Client: The target is a carboxymuconolactone decarboxylase-like domain-containing protein from Pseudomonadota, and the binder is a 70-residue minibinder.

Target sequence: MSRLTPLDPAKLDPATAALYNQLLQDYGPYANMLSAFAPRPPALKHFFSYLVQSREDGLISPRHLEIALLTASKAHACHYCVTLHTPKLAAHGISQEAIDRLLEPQVPGLDEQDLAVRDYAVLVTLTPAQVSDEFYRKLQSFFSEEQIVELTIRIALCSFFKRFNEALEVPQEDVVALELEHGAA

Starting design: GEEARKIKTVKEFAKWLKDNKDKAKDLMRELAEEYPKNRDWLLENVRRLDSMNDEEIRQLAIVIQIQFLR

This is the structural model for those sequences.
Amino acid sequence: MSRLTPLDPAKLDPATAALYNQLLQDYGPYANMLSAFAPRPPALKHFFSYLVQSREDGLISPRHLEIALLTASKAHACHYCVTLHTPKLAAHGISQEAIDRLLEPQVPGLDEQDLAVRDYAVLVTLTPAQVSDEFYRKLQSFFSEEQIVELTIRIALCSFFKRFNEALEVPQEDVVALELEHGAA
Amino acid sequence: GEEARKIKTVKEFAKWLKDNKDKAKDLMRELAEEYPKNRDWLLENVRRLDSMNDEEIRQLAIVIQIQFLR
Repeated sequence: MSRLTPLDPAKLDPATAALYNQLLQDYGPYANMLSAFAPRPPALKHFFSYLVQSREDGLISPRHLEIALLTASKAHACHYCVTLHTPKLAAHGISQEAIDRLLEPQVPGLDEQDLAVRDYAVLVTLTPAQVSDEFYRKLQSFFSEEQIVELTIRIALCSFFKRFNEALEVPQEDVVALELEHGAA
Repeated sequence: GEEARKIKTVKEFAKWLKDNKDKAKDLMRELAEEYPKNRDWLLENVRRLDSMNDEEIRQLAIVIQIQFLR
């Protein structure tokens, strides 16, 4: 149950309606969050255009990105985010056991780079000032500066969307529709 | 100490922190000596532990276990 008036797309001005419909095609499994941003067209445009561009650029592998985002989601206890990212990570070959144990020190099936991404997502989400120089050098050994900036942005945005969605009580997305539209692969 | 290092899950470790606050503070003081770059953060959590709610304790447990008790 959302705190916002249900969106009536027919009442949007023509430019915003066109933008909203384009984003539904590009980012459709997030329809409830898209609807929640629609009262502020600049935010709808720029946040979601970045997310579409980030996906298209592929600087961070989908496997690493979903490890980071599900880790962040679990770490800050965002049910909307966990529900959204669990099937996406499973689609990249991570077992249900690894998903269940993602916040444990040892996670079956995750290699050294996977765990560095997981650790970074914990630090950025919960205690960003505690990223040590030693840990950061390890991250640099796996990722370029451009990749680290992108990863950091995506993790921080997860916390941004958590706060937005919880404050406004944005409804859960339809998990089955999410899986069908974006596929397991 | 040694007792805390044997705990494998976040849920169990968070419960241990909550149920064993004096030992948890001693653990964090020990870690502050082992990890000088994180000393101030660890000692601040020693000071805060008694006033933490369950979610704060859970989040502390995640960071301690993943970053310091590996």

How does it sit?

Consultant: All structures and outcomes here are computational estimates, not measurements. The binder's fifth helix lays Ile62, Val63 and Ile66 across a largely nonpolar target patch around Leu103, Val122 and Leu126. Binder Arg58 and Arg70 make polar contacts at either end, while binder Trp41 rests against target Thr127 and Gln130.

Client: Take Lys37Arg + Glu55Phe + Gln65Phe + Gln67Glu. On the target, Lys37 pairs with Asp133, Glu55 grazes Ala75, His76 and Ala77, Gln65 meets Pro105, and Gln67 meets Leu123.

Consultant: Predicted binding is much weaker. No reliable placement emerges, so no single substitution can be blamed.

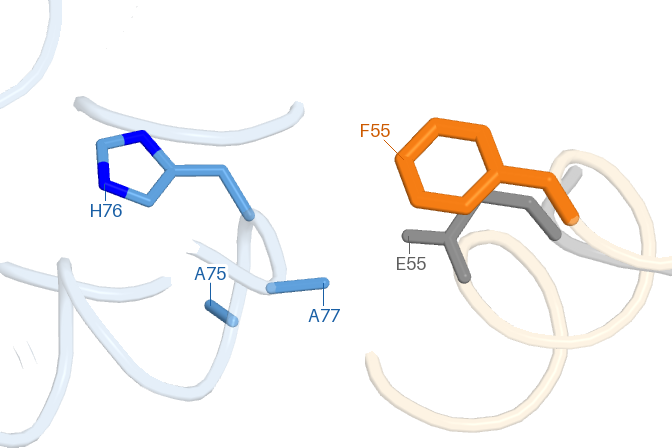
Glu55Phe near target Ala75, His76 and Ala77, overlaid on the earlier pose, with the old side chain gray, the new orange and target residues blue. Only one of the repeated predictions is pictured each time, with dashes for its possible hydrogen bonds; the text follows the consensus of the predictions, so the two can differ.

Client: What about Asn38Leu + Gln65Ile + Ile66Asn + Arg70Asn? Asn38 hydrogen-bonds to target Gln130, and Gln65 touches Pro105. Ile66 contacts target Leu103, Arg118 and Asp119, while Arg70 pairs with Asp119 near the positive Arg118 and Lys138.

Consultant: It comes out far behind in the prediction, with its position uncertain. Removing both a nonpolar contact and a salt bridge may be too costly.

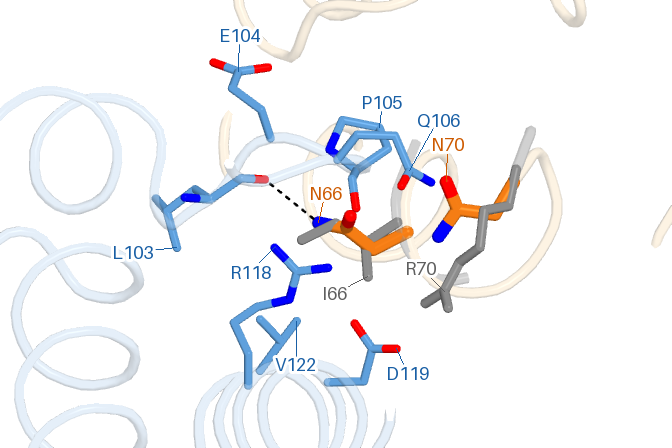
Ile66Asn + Arg70Asn near target Leu103, Arg118 and Asp119.

Client: And Gln59Glu, where the glutamine lies against target Leu126?

Consultant: Predicted affinity is lower. The contact remains, but a charge may be poorly suited beside leucine.

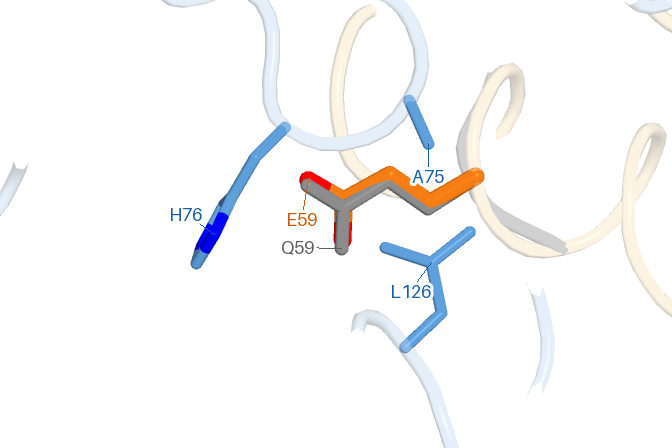
Gln59Glu beside target Leu126.

Client: Glu55Lys reverses the charge that skims target Ala75, His76 and Ala77.

Consultant: Predicted binding is weaker, and the binder has no dependable pose. Such faint original contacts don't explain why.

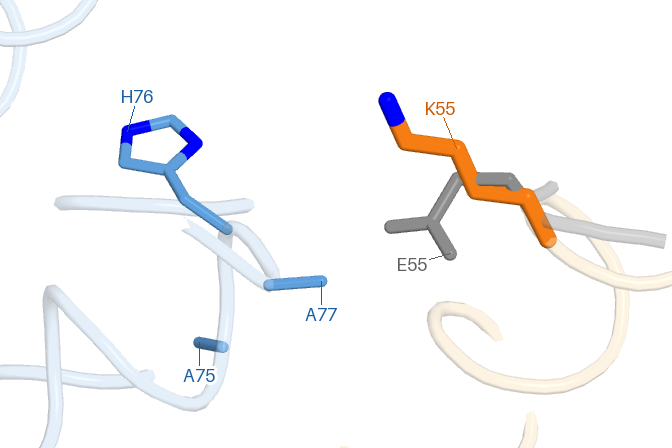
Glu55Lys beside target Ala75, His76 and Ala77.

Client: Consider Arg58Tyr + Gln67Lys. Arg58 hydrogen-bonds to the target backbone at Lys74 and Ala75, and Gln67 touches Leu123.

Consultant: This design comes out behind in the prediction. Tyr58 only brushes target Leu103, Lys67 bonds to the target's Gln130 backbone, and binder Val10 leaves Leu103. Losing arginine's backbone bonds plausibly outweighs the new one.

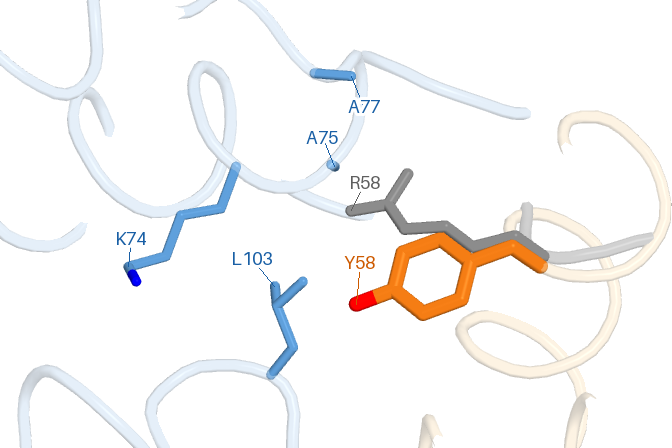
Arg58Tyr near target Lys74, Ala75 and Leu103.

Client: How about Lys37Arg + Asn38Val + Glu55Asp + Gln67Glu? The originals contact target Asp133, Gln130, the Ala75 region (faintly) and Leu123, respectively.

Consultant: Predicted affinity is lower, with no trustworthy pose. Glu67 might be repelled by target Asp119, but nothing isolates it.

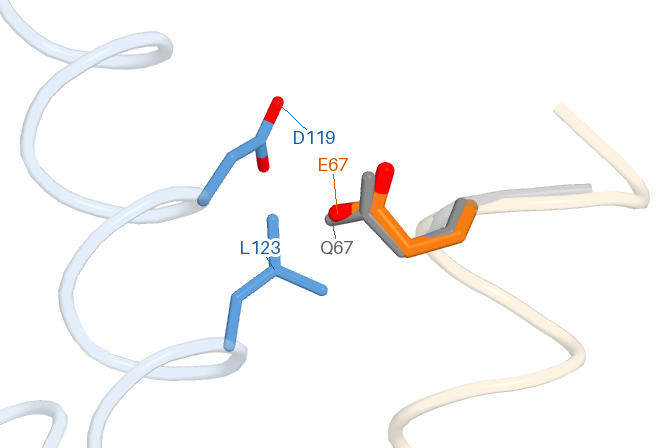
Gln67Glu near target Asp119 and Leu123.

Client: Now Lys8Val + Gln59Ile + Ile62Val + Gln65Met. On the target, Lys8 grazes Glu104 and Pro105, Gln59 meets Leu126, Ile62 contacts Leu103, Val122 and Leu126, and Gln65 meets Pro105.

Consultant: The prediction puts it far behind and cannot place it reliably. The shorter Val62 may underfill the nonpolar patch, though the other substitutions could matter too.

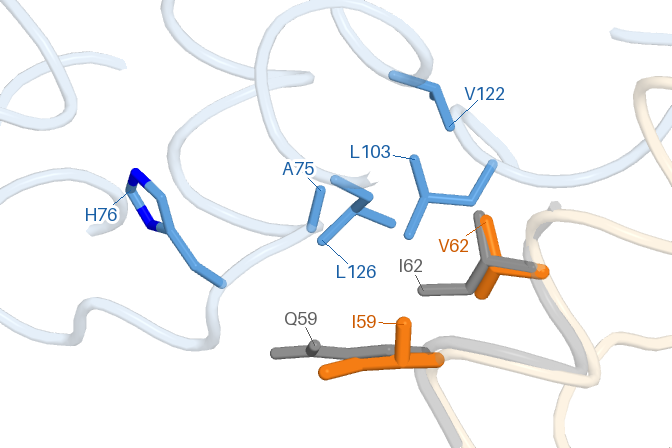
Ile62Val + Gln59Ile near target Leu103, Val122 and Leu126.

Client: What of Asn38Leu + Gln65Arg? Asn38 hydrogen-bonds to target Gln130, and Gln65 rests on target Pro105.

Consultant: Predicted binding is stronger, making this the best design so far. Leu38 lies against Gln130, while Arg65 keeps Pro105 and forms a salt bridge with target Glu104. Binder Val10 trades Leu103 for Glu104, adding a backbone hydrogen bond, and binder Ile66 gains target Val122. The charge pairing probably helps, though the substitutions arrive together.

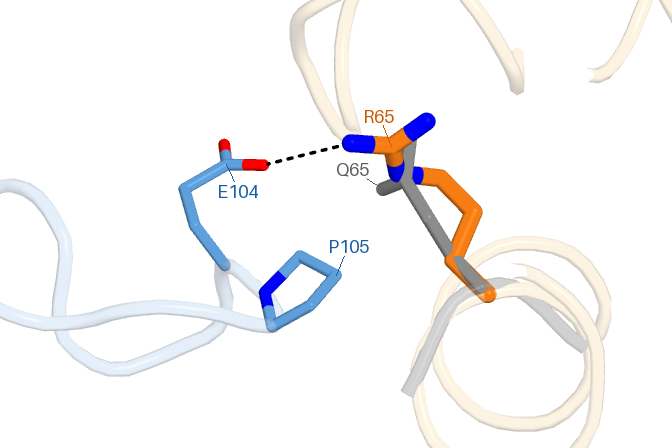
Gln65Arg beside target Glu104 and Pro105.

Client: From there, Arg65Asn replaces the arginine touching target Glu104 and Pro105.

Consultant: Predicted affinity is much lower. Asn65 keeps Pro105 but loses the salt bridge, suggesting that arginine's reach and charge matter here.

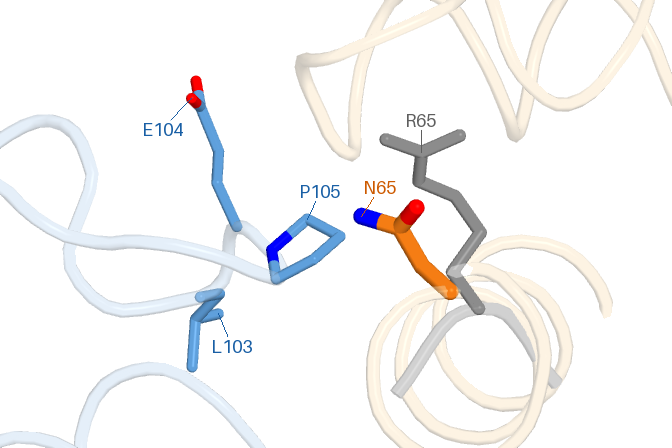
Arg65Asn beside target Glu104 and Pro105.

Client: And Lys37Glu? In the best design so far, Lys37 has no consistent target contact.

Consultant: It comes out ahead in the prediction and is carried forward. Glu37 merely grazes target Ser132, which doesn't explain the gain.

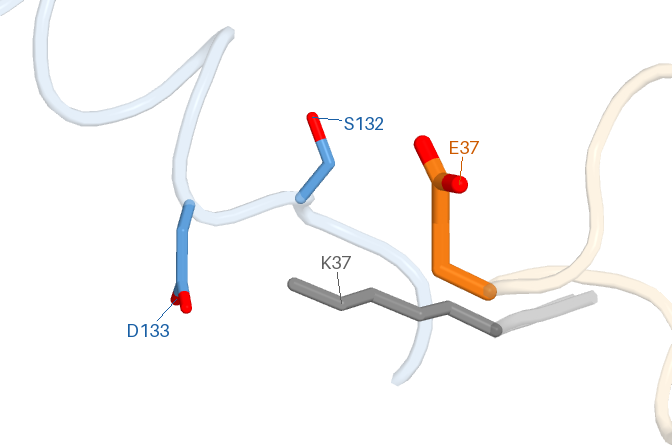
Lys37Glu near target Ser132 and Asp133.

Client: Next is Gly1His + Ile7Pro. Neither original residue steadily touches the target.

Consultant: Predicted binding is about the same, so the pair is not kept. Neither replacement makes steady contact. Binder Arg65 loses its salt bridge, so that bridge alone may not account for arginine's value.

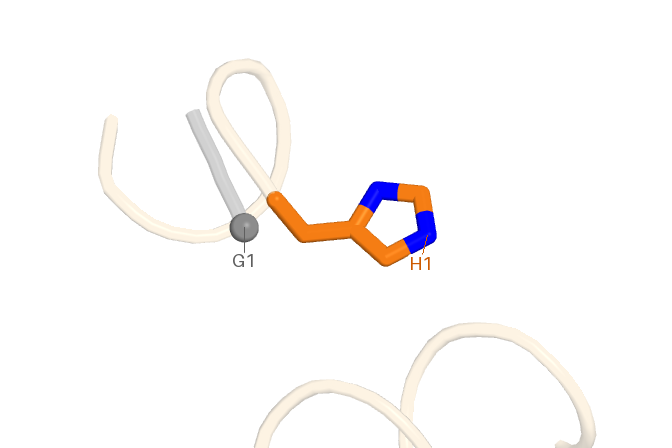
Gly1His, with no target residue close enough to draw.

Client: Take Arg5Lys + Ile7Pro + Lys11Glu + Gln67Met. Only Gln67 has a steady target partner, Leu123.

Consultant: Predicted affinity is higher, and this becomes the best design so far. Met67 lies against Leu123, Lys5 and Pro7 make no steady contact, and Glu11 sits near the like-charged target Glu104. Binder Ile66 shifts from target Asp119 and Val122 toward Leu103. Nonpolar methionine plausibly suits leucine better, but its share is not isolated.

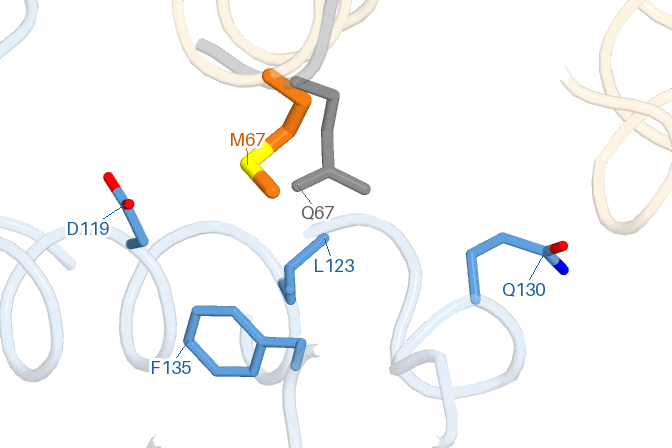
Gln67Met near target Asp119, Leu123 and Phe135.

Client: What does Leu38Phe do, where leucine rests on target Gln130?

Consultant: Predicted affinity is essentially unchanged, so leucine stays. The ring also reaches target Ser132, but covering that small polar residue apparently adds little.

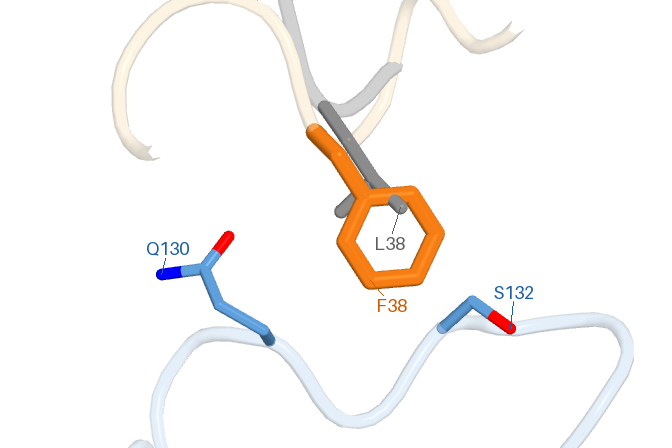
Leu38Phe beside target Gln130 and Ser132.

Client: Consider Thr9Val + Glu11Gly + Glu55Arg + Arg58Lys. Thr9 and Glu11 lie near target Glu104, Glu55 skims the Ala75 region, and Arg58 bonds to the Lys74 and Ala75 backbone.

Consultant: Predicted binding is much weaker. Val9 meets Glu104 as binder Val10 stops resting on it, and Gly11 and Lys58 have no steady partners. Arg55 bonds to the target's His76 backbone but approaches its positive Lys162. That repulsion and the lost Arg58 bonds are plausible causes.

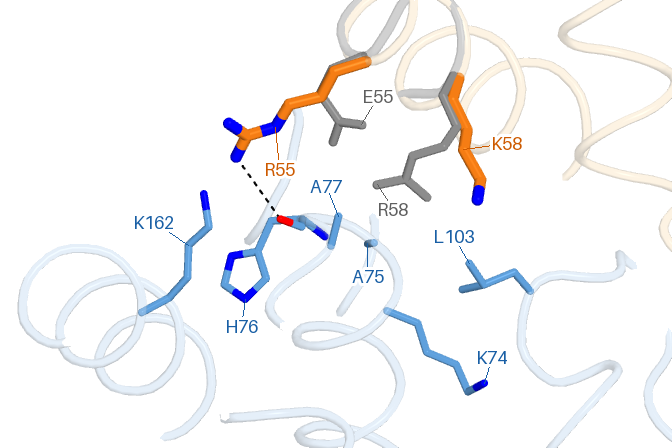
Arg58Lys + Glu55Arg near target Lys74, Ala75, His76 and Lys162.

Client: How about Trp41Gln + Ile62Leu + Arg65Lys + Arg70His? On the target, Trp41 bonds to Thr127 and touches Gln130, Ile62 fills the Leu126 patch, Arg65 pairs with Glu104, and Arg70 pairs with Asp119.

Consultant: It falls far behind in the prediction, without a credible pose. Disturbing so much of the interface together obscures which loss matters.

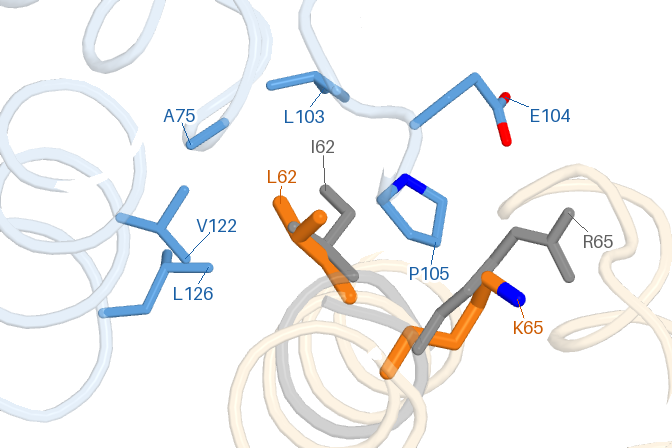
Ile62Leu + Arg65Lys near target Leu103, Glu104 and Leu126.

Client: And Lys8Phe + Ile66Phe? Lys8 brushes target Glu104, while Ile66 contacts target Leu103 and Arg118.

Consultant: Predicted affinity is far lower. Phe8 has no steady partner, and Phe66 adds target Asp119 and Val122. However, binder Val10, Trp41 and Ile62 stop resting on target Glu104, Thr127 and Leu103, respectively. The bulky ring may displace the rest of the interface.

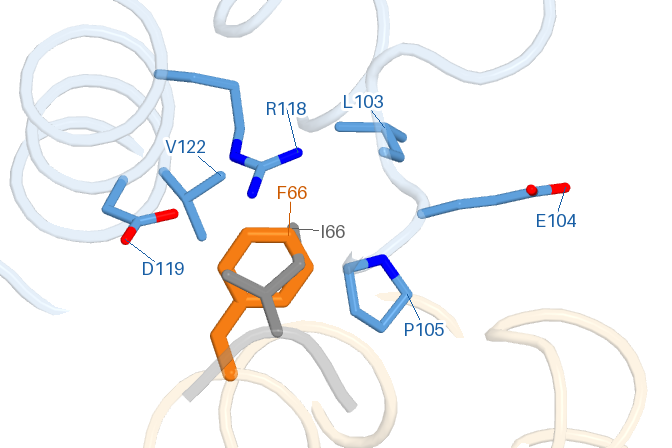
Ile66Phe among target Leu103, Arg118, Asp119 and Val122.

Client: What about Leu69Val + Arg70Met? Leu69 grazes target Pro105, and Arg70 touches Pro105 and pairs with Asp119 near Arg118.

Consultant: Predicted binding is weaker. Both replacements only skim Pro105, and binder Trp41 and Ile66 loosen from target Thr127 and Leu103. Losing the Asp119 salt bridge probably costs more than relieving repulsion from Arg118 gains.

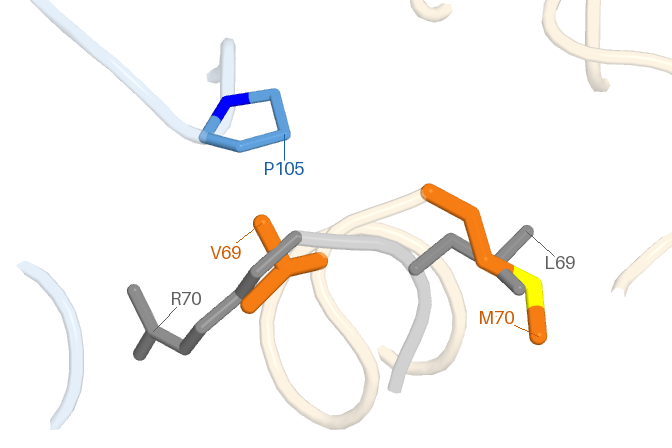
Arg70Met + Leu69Val near target Pro105, with the old binder overlaid on the new pose.

Client: Which design is best overall?

Consultant: The one carrying Arg5Lys + Ile7Pro + Lys11Glu + Lys37Glu + Asn38Leu + Gln65Arg + Gln67Met. Its predicted binding is much stronger than the starting design's, and its interface is modelled with confidence.

Final design: GEEAKKPKTVEEFAKWLKDNKDKAKDLMRELAEEYPELRDWLLENVRRLDSMNDEEIRQLAIVIRIMFLR

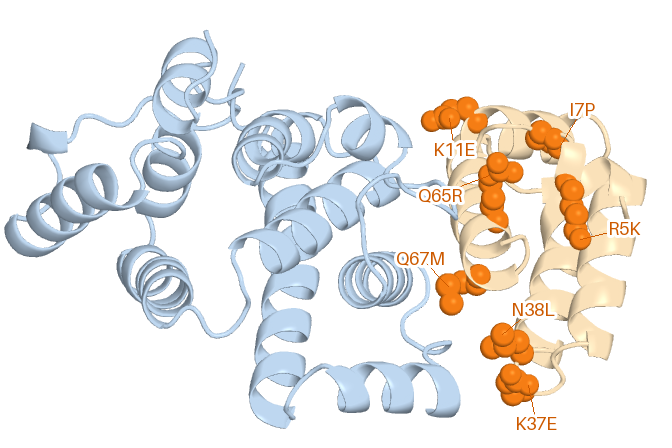
The final complex, with the target pale blue, the binder pale orange and side chains differing from the start as orange spheres.

Client: So what does this target want from a binder?

Consultant: The predictions favor a nonpolar center, with binder Ile62, Val63, Ile66 and Met67 covering target Leu103, Val122, Leu123 and Leu126. Around it they favor arginines: Arg58 for the target backbone at Lys74 and Ala75, Arg65 for Glu104 and Pro105, and Arg70 for Asp119. Binder Trp41 and either leucine or phenylalanine at 38 cover the target's Thr127 and Gln130 edge, while binder Val10 holds Glu104.

Single substitutions support glutamate at binder position 37 and argue against Glu59, Lys55 and Asn65. Less certainly, because the evidence comes from combined substitutions, the predictions disfavor reshaping Ile62, putting a bulky or polar residue at 66, or giving up Arg58 or Arg70.